# Side-chain changes in a nanobody designed against a SWIM-type domain-containing protein

The target is a SWIM-type domain-containing protein from rosids.

Target sequence: MESVASNSTSPDHRHRHRRFGLTQPVSDRIARALRHQLLLLHRSDSLFFVLGATANVYTVNLSSNPSCTCPDRVTPCKHILFVFMRVLGVSPDDKCLRRRTLRPCQLSRLLSTPTLPEAMAGATLRERFHQLFFPSKE

Starting nanobody, numbered sequentially along the chain: QVQLQESGGGLVQPGGSLRLSCAASGSISDFVLVGWYRQVPGKERELVATITSEGSTNFADSARGRFTISRGNAKNTVYLQMNNLKPEDTAVYYCWSQSRGRNFGPTWGQGTQVTVSS

Structure prediction before any mutation:
Amino acid sequence: MESVASNSTSPDHRHRHRRFGLTQPVSDRIARALRHQLLLLHRSDSLFFVLGATANVYTVNLSSNPSCTCPDRVTPCKHILFVFMRVLGVSPDDKCLRRRTLRPCQLSRLLSTPTLPEAMAGATLRERFHQLFFPSKE
Amino acid sequence: QVQLQESGGGLVQPGGSLRLSCAASGSISDFVLVGWYRQVPGKERELVATITSEGSTNFADSARGRFTISRGNAKNTVYLQMNNLKPEDTAVYYCWSQSRGRNFGPTWGQGTQVTVSS
């Protein structure tokens, strides 16, 4: 946290934003999720397979505690935010982007939301992903 | 190398119940995400249920309300309890897991057949 440990930082920290300063780091992650070249490879109900900028594939699980397989320990990570905003159309101003948990009604609504086609990778990449991630039944 | 072993499949009458087990072998004890997929011949595998290392669960619409997913006490086992089974639940059920990290593909089990027939 850049505005951190001010001296009395943590408990005494000046400025509400510092206590809720989580919005600033989340705001930066929201901006990156909107600008980065992230693409959706596949969706299995609550699982979203996301192609990252370095060609790694990360799995976002949209549950009451959304999670991602990426190495970033900060949650929500940019892959989760990409799913909310670019795959499911959640507004960047929505407070659910800033929380670790979803209420049951929020989760149900999100899981029922169709994938926005603009977030999808091209057909060639999607087919290659399918061949690599879902081996033939034989 | 980590392997997943399913068990508990079989033949059951409509309305019946089965409990599938998935046990991890090898050294992996912490899955970030574990789930069950199923496959009917000629179709793609479809998600049935997931559970995270923190215990959060999700279900596909076809399973919601009839199936539950849980972790065993040993933490290397995941169970799928299937109740009120219907003929359309007939499929090969695969355990599936994913660890944290880059470039990891999922680990799949060998599959266990579930047949619901009167």

All structures and changes in binding described here are computational predictions, not measurements.

## The CDRs along the target's strands and C68–C70 loop

The variant T50W+R100F ranks far lower than the starting design, which serves as the reference. In the reference, binder T50 in CDR2 rests against target L47, and binder R100 in CDR3 hydrogen-bonds to the backbone of target C68 and C70. The variant has no reliably predicted binding mode, so its own contacts are unknown. Tryptophan may be too bulky for the space beside target L47, and a phenylalanine side chain cannot donate hydrogen bonds. Because the changes come together, the loss cannot be assigned to either.

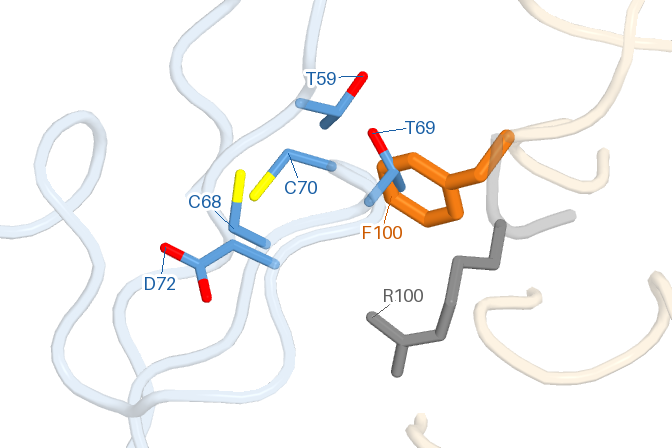
R100F, with the variant overlaid on the reference pose near target T59, C68, T69, C70 and D72; in the close-ups, the old side chain is gray, the new one orange and target residues blue. Here and below, any dashes link polar atoms that lie close in one sampled model; the text goes by what most predictions agree on, which may be fewer bonds.

With L33P, the modelled interface deteriorates sharply. Binder L33, in CDR1, lies against L47 and N61 on the target's strands, and the model cannot place the proline variant with confidence. Proline has less reach than leucine, lacks a backbone NH and restricts the chain. It could therefore both remove the packing and distort CDR1.

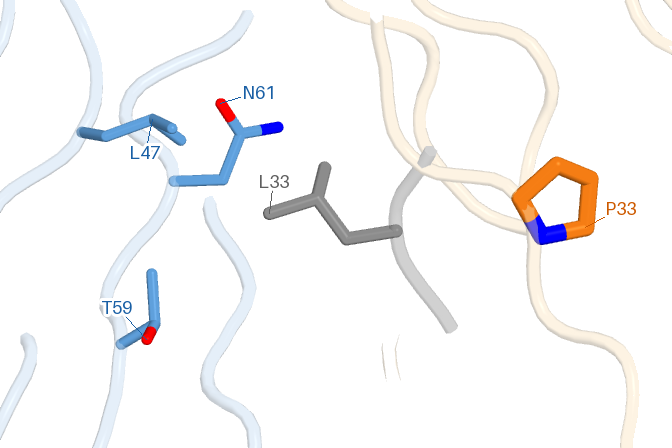
L33P, with the variant overlaid on the reference pose beside target L47, T59 and N61.

G101R makes the nanobody much less likely to bind, by the model. Binder G101 in CDR3 forms a main-chain hydrogen bond with the main chain of target T69, whereas the variant settles into no dependable pose. Glycine lets backbones approach closely and adopts angles that are difficult for other residues. An arginine side chain probably interferes with one or both of these properties.

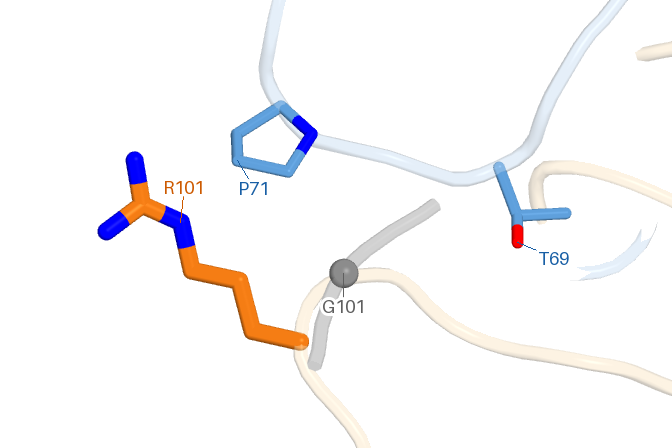
G101R in CDR3, shown with target T69 and P71.

R100K also ranks far below the reference, and its placement on the target is uncertain. Lysine keeps the positive charge of binder R100, so charge alone appears insufficient here. Arginine ends in a broad, flat guanidinium group that can donate hydrogen bonds in several directions. The compact amine of lysine may be unable to reproduce the bonds to the backbone of target C68 and C70.

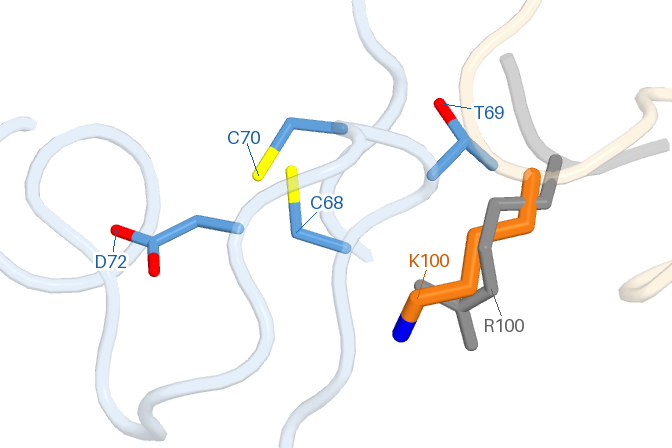
R100K, shown with target C68, T69, C70 and D72.

## CDR2 at the target's polar loop, and CDR3 residues 100–104

The pair T52N+R102K improves the modelled interface, and this variant becomes the reference. In CDR2, binder T52 only grazes target N61 and S67. N52 is also in light contact, but its reach extends to target S63 and N65. In CDR3, binder K102 settles against target N56, which R102 only brushed. The unchanged binder E54 also gains a hydrogen bond to target N65. An amide plausibly suits this serine- and asparagine-rich surface, although the variant does not separate the effects of its two changes.

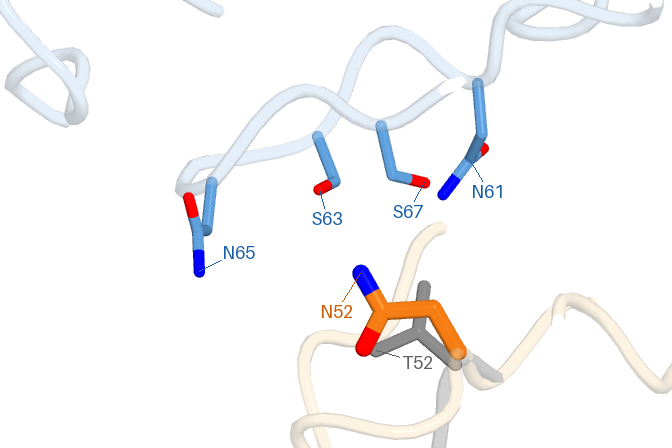
T52N in CDR2, shown with target N61, S63, N65 and S67.

F104K leaves the ranking essentially unchanged and is not carried forward. Binder F104, in CDR3, has no persistent contact with the target in this reference. The lysine makes only a glancing contact with target F133, while binder K102 picks up packing against target Y58. That an aromatic ring can be exchanged for a charged chain with so little effect suggests that position 104 contributes little.

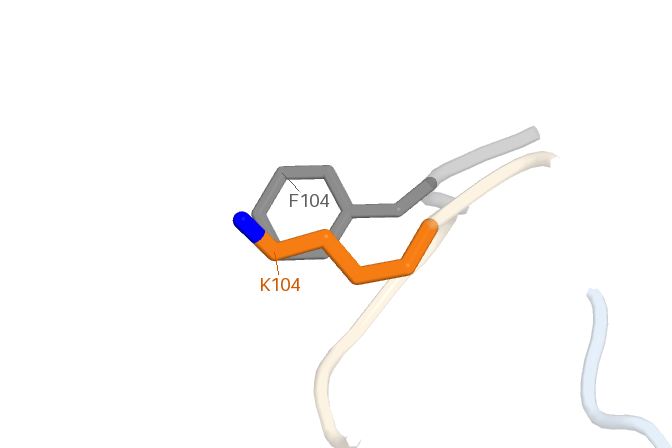
F104K, with no target residue close enough to be drawn.

Predicted binding becomes far less likely with R100E. In the current reference, binder R100 hydrogen-bonds to the backbone of target C70 and lies against target P71 and R73, which puts it close to another positive charge. Glutamate might be expected to pair with R73, yet the model finds no convincing arrangement for this variant. A carboxylate cannot donate a hydrogen bond to a backbone carbonyl. Together with the lysine result, this suggests that arginine's shape and donor pattern matter more than relief of the nearby repulsion.

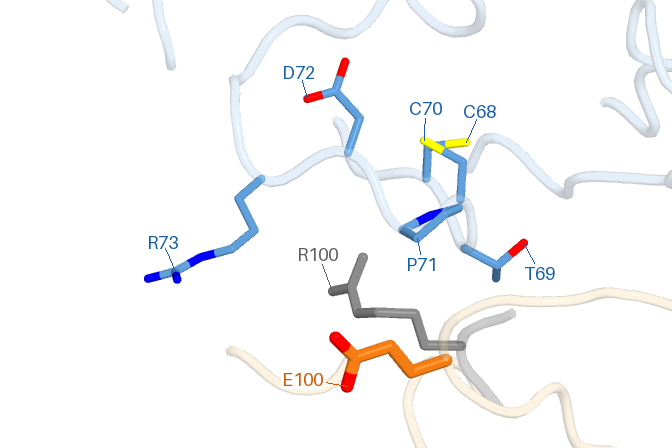
R100E, shown with the target stretch C68, T69, C70, P71, D72 and R73.

N58T ranks higher and is adopted as the reference. Binder N58, in CDR2, hydrogen-bonds to target S46 and to the backbone of target L62, and it packs against target S46 and S63. Threonine keeps the S46 bond and the packing but gives up the bond to L62. Nearby, binder N52 gains a hydrogen bond to the backbone of target N65. The shorter, branched side chain may let CDR2 sit more comfortably against the loop, so a bond lost at the changed residue need not be a loss overall.

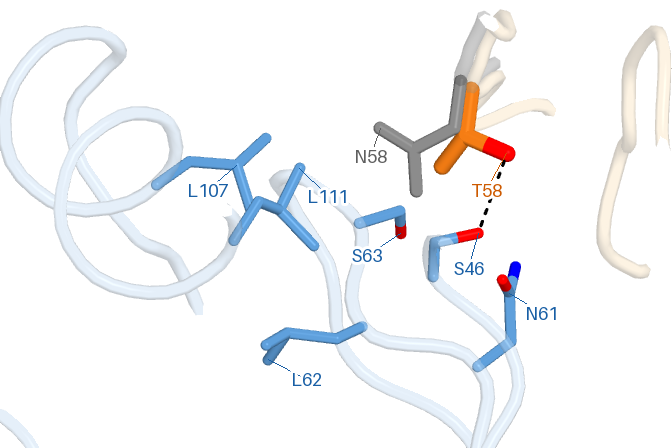
N58T, shown with target S46, N61, L62, S63, L107 and L111.

## CDR1 residue 33 and the flanking CDR2 and CDR3 contacts

L33W causes a large deterioration of the modelled interface. Binder L33 sits against target N61 in this reference, and with tryptophan the complex is no longer predicted with confidence. The indole ring is probably too large for the space over the target's strands. Since proline also fares badly, the position seems to need a particular size and shape as well as nonpolar character.

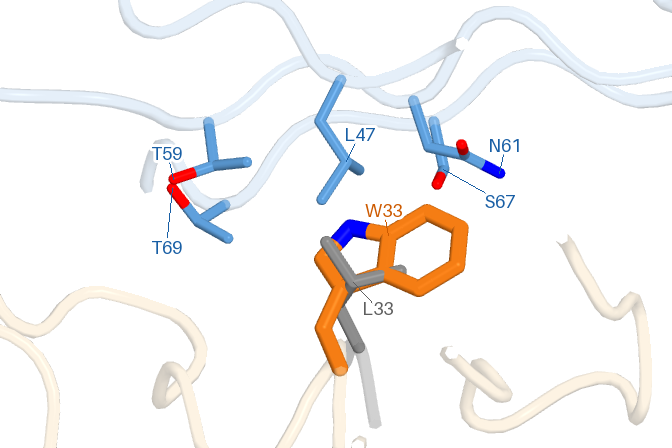
L33W, shown with target L47, T59, N61, S67 and T69.

The ranking holds about level with F104Y, and the reference is retained. Binder F104 now contacts target V57, while the tyrosine makes no lasting contact with the target. The added hydroxyl finds no steady partner there, and losing the V57 contact has no evident cost. This again points to a peripheral role for the side chain.

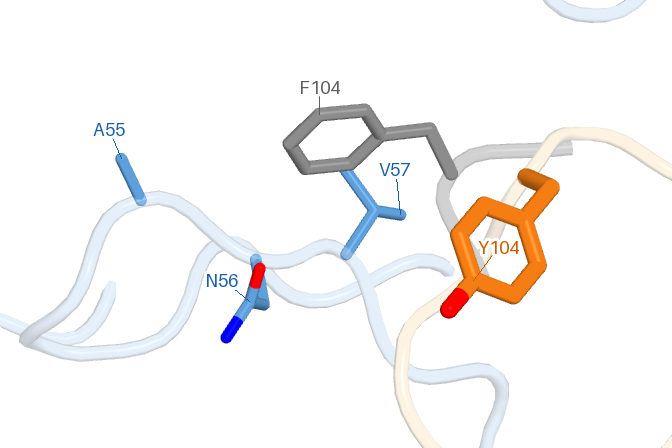
F104Y, shown with target A55, N56 and V57.

E54D makes binding more likely, by the model, and is carried forward. Binder E54, in CDR2, hydrogen-bonds to target N65 and forms a salt bridge with the target's own R100. Aspartate, shorter by a methylene group, keeps the bond to N65 and loses the salt bridge. Meanwhile, binder N52 exchanges its bond to the backbone of target N65 for hydrogen bonds to target N61, S63 and S67. A likely reading is that the shorter acid lets CDR2 seat N52 among these polar residues, and that this network outweighs the ion pair.

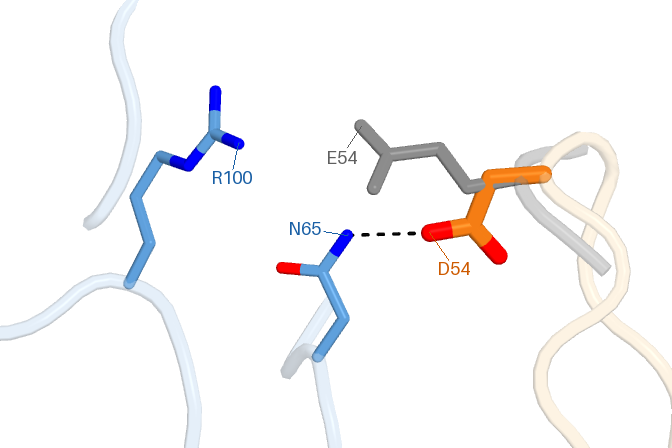
E54D, shown with N65 and R100 of the target.

Restoring arginine through K102R makes no appreciable difference to the ranking, so lysine stays. Binder K102 lies against target N56, whereas arginine only skims target V57. Either long, basic residue seems acceptable here. This hints that T52N mattered more in the earlier paired change, though the surrounding sequence has changed since then.

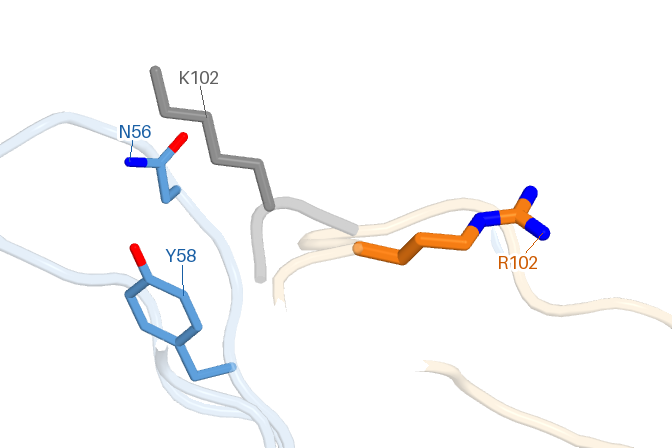
K102R, shown with target N56 and Y58.

F104A ranks about the same as the reference and is not kept. Binder F104 touches target V57 and L132 in this reference, and alanine maintains no contact with the target. Even removal of the whole ring is tolerated, as its replacement by lysine or tyrosine was. The phenylalanine's contacts shift from one reference to the next and appear to be dispensable.

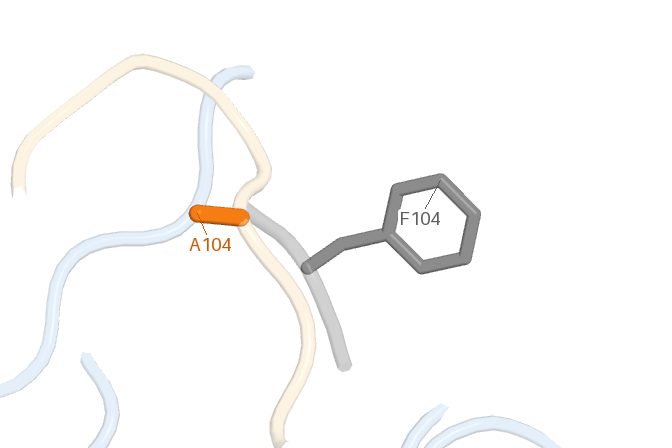
F104A, with the reference binder overlaid on the variant's pose and no target residue close enough to be drawn.

The modelled interface improves with L33I, which becomes the reference. Binder L33 contacts target L47 and N61, and isoleucine keeps these contacts while adding target T59. Binder N52 also gains packing against target N61. Isoleucine has the same volume as leucine but branches closer to the backbone. It seems to fit this strand surface better, without the bulk of tryptophan or the backbone constraint of proline.

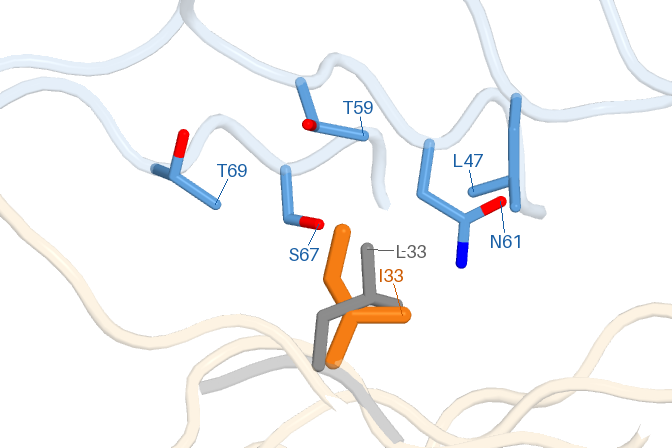
L33I, shown with target L47, T59, N61, S67 and T69.

S99F neither raises nor lowers the ranking noticeably, and serine is retained. At this CDR3 position, serine and phenylalanine alike make only marginal contact with target T69, so the ring adds no real packing. In the framework, binder E44 gains a contact with target H130, while binder W108 loses one with target F134. The local contacts do not explain these more distant shifts.

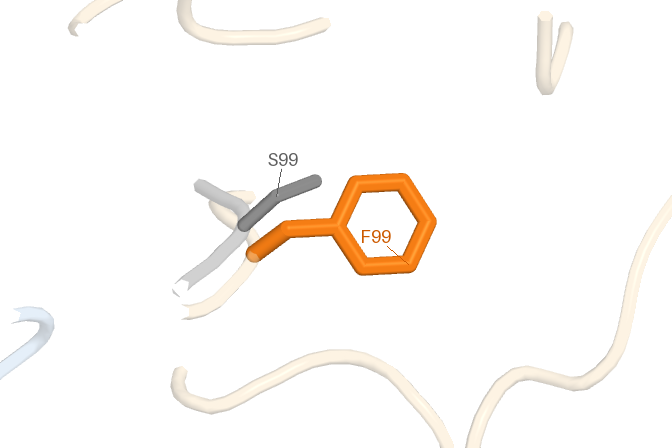
S99F, with no target residue close enough to be drawn.

N52H ranks far lower, and the reference stands. Binder N52 lies against target N61 and hydrogen-bonds to target N61, S63 and S67, but the histidine variant yields no trustworthy pose. Histidine can also donate and accept hydrogen bonds, yet its ring is larger and presents them in different directions. It probably cannot fit a site that accommodates the smaller threonine and asparagine.

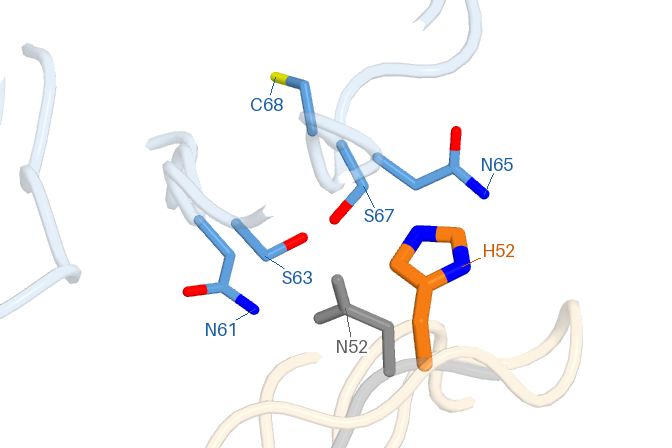
N52H, shown with target N61, S63, N65, S67 and C68.

## The assembled interface

The best design carries L33I+T52N+E54D+N58T+K102 in place of R102 (R102K). It ranks far higher than the starting nanobody, and its interface is predicted with confidence.

Final sequence: QVQLQESGGGLVQPGGSLRLSCAASGSISDFVIVGWYRQVPGKERELVATINSDGSTTFADSARGRFTISRGNAKNTVYLQMNNLKPEDTAVYYCWSQSRGKNFGPTWGQGTQVTVSS

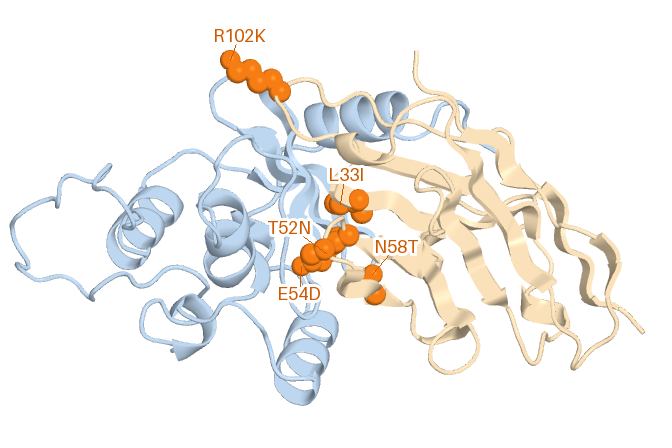
The final complex, with the target in pale blue, the binder in pale orange and the side chains that differ from the start as orange spheres.

Along the target's C68–C70 loop, the predictions favor backbone recognition by CDR3. Binder R100 bonds to the main chain of target C68 and C70, and binder G101 to that of target T69. Both are best preserved, since lysine or glutamate at 100 and arginine at 101 are each strongly disfavored.

Over target L47, T59 and N61, the model prefers a medium-sized aliphatic residue at binder position 33, with isoleucine ahead of leucine and both far ahead of proline or tryptophan. Facing target S46 and the N61–S67 stretch, it favors compact polar side chains in CDR2: N52, D54 and T58. Histidine at 52 is to be avoided, and the longer glutamate at 54 ranks lower despite its salt bridge.

Binder Y37, R45, L47, W96, P106 and W108 cover a largely nonpolar surface that includes target L47, F49, F133 and F134. These binder residues are never varied, so their importance is inferred from contacts alone. Binder positions 99, 102 and 104 tolerate the single changes tested, with no predicted gain. Overall, the predictions favor intact CDR3 backbone bonds and small adjustments of length and branching in CDR1 and CDR2, and they disfavor added bulk at closely fitted positions.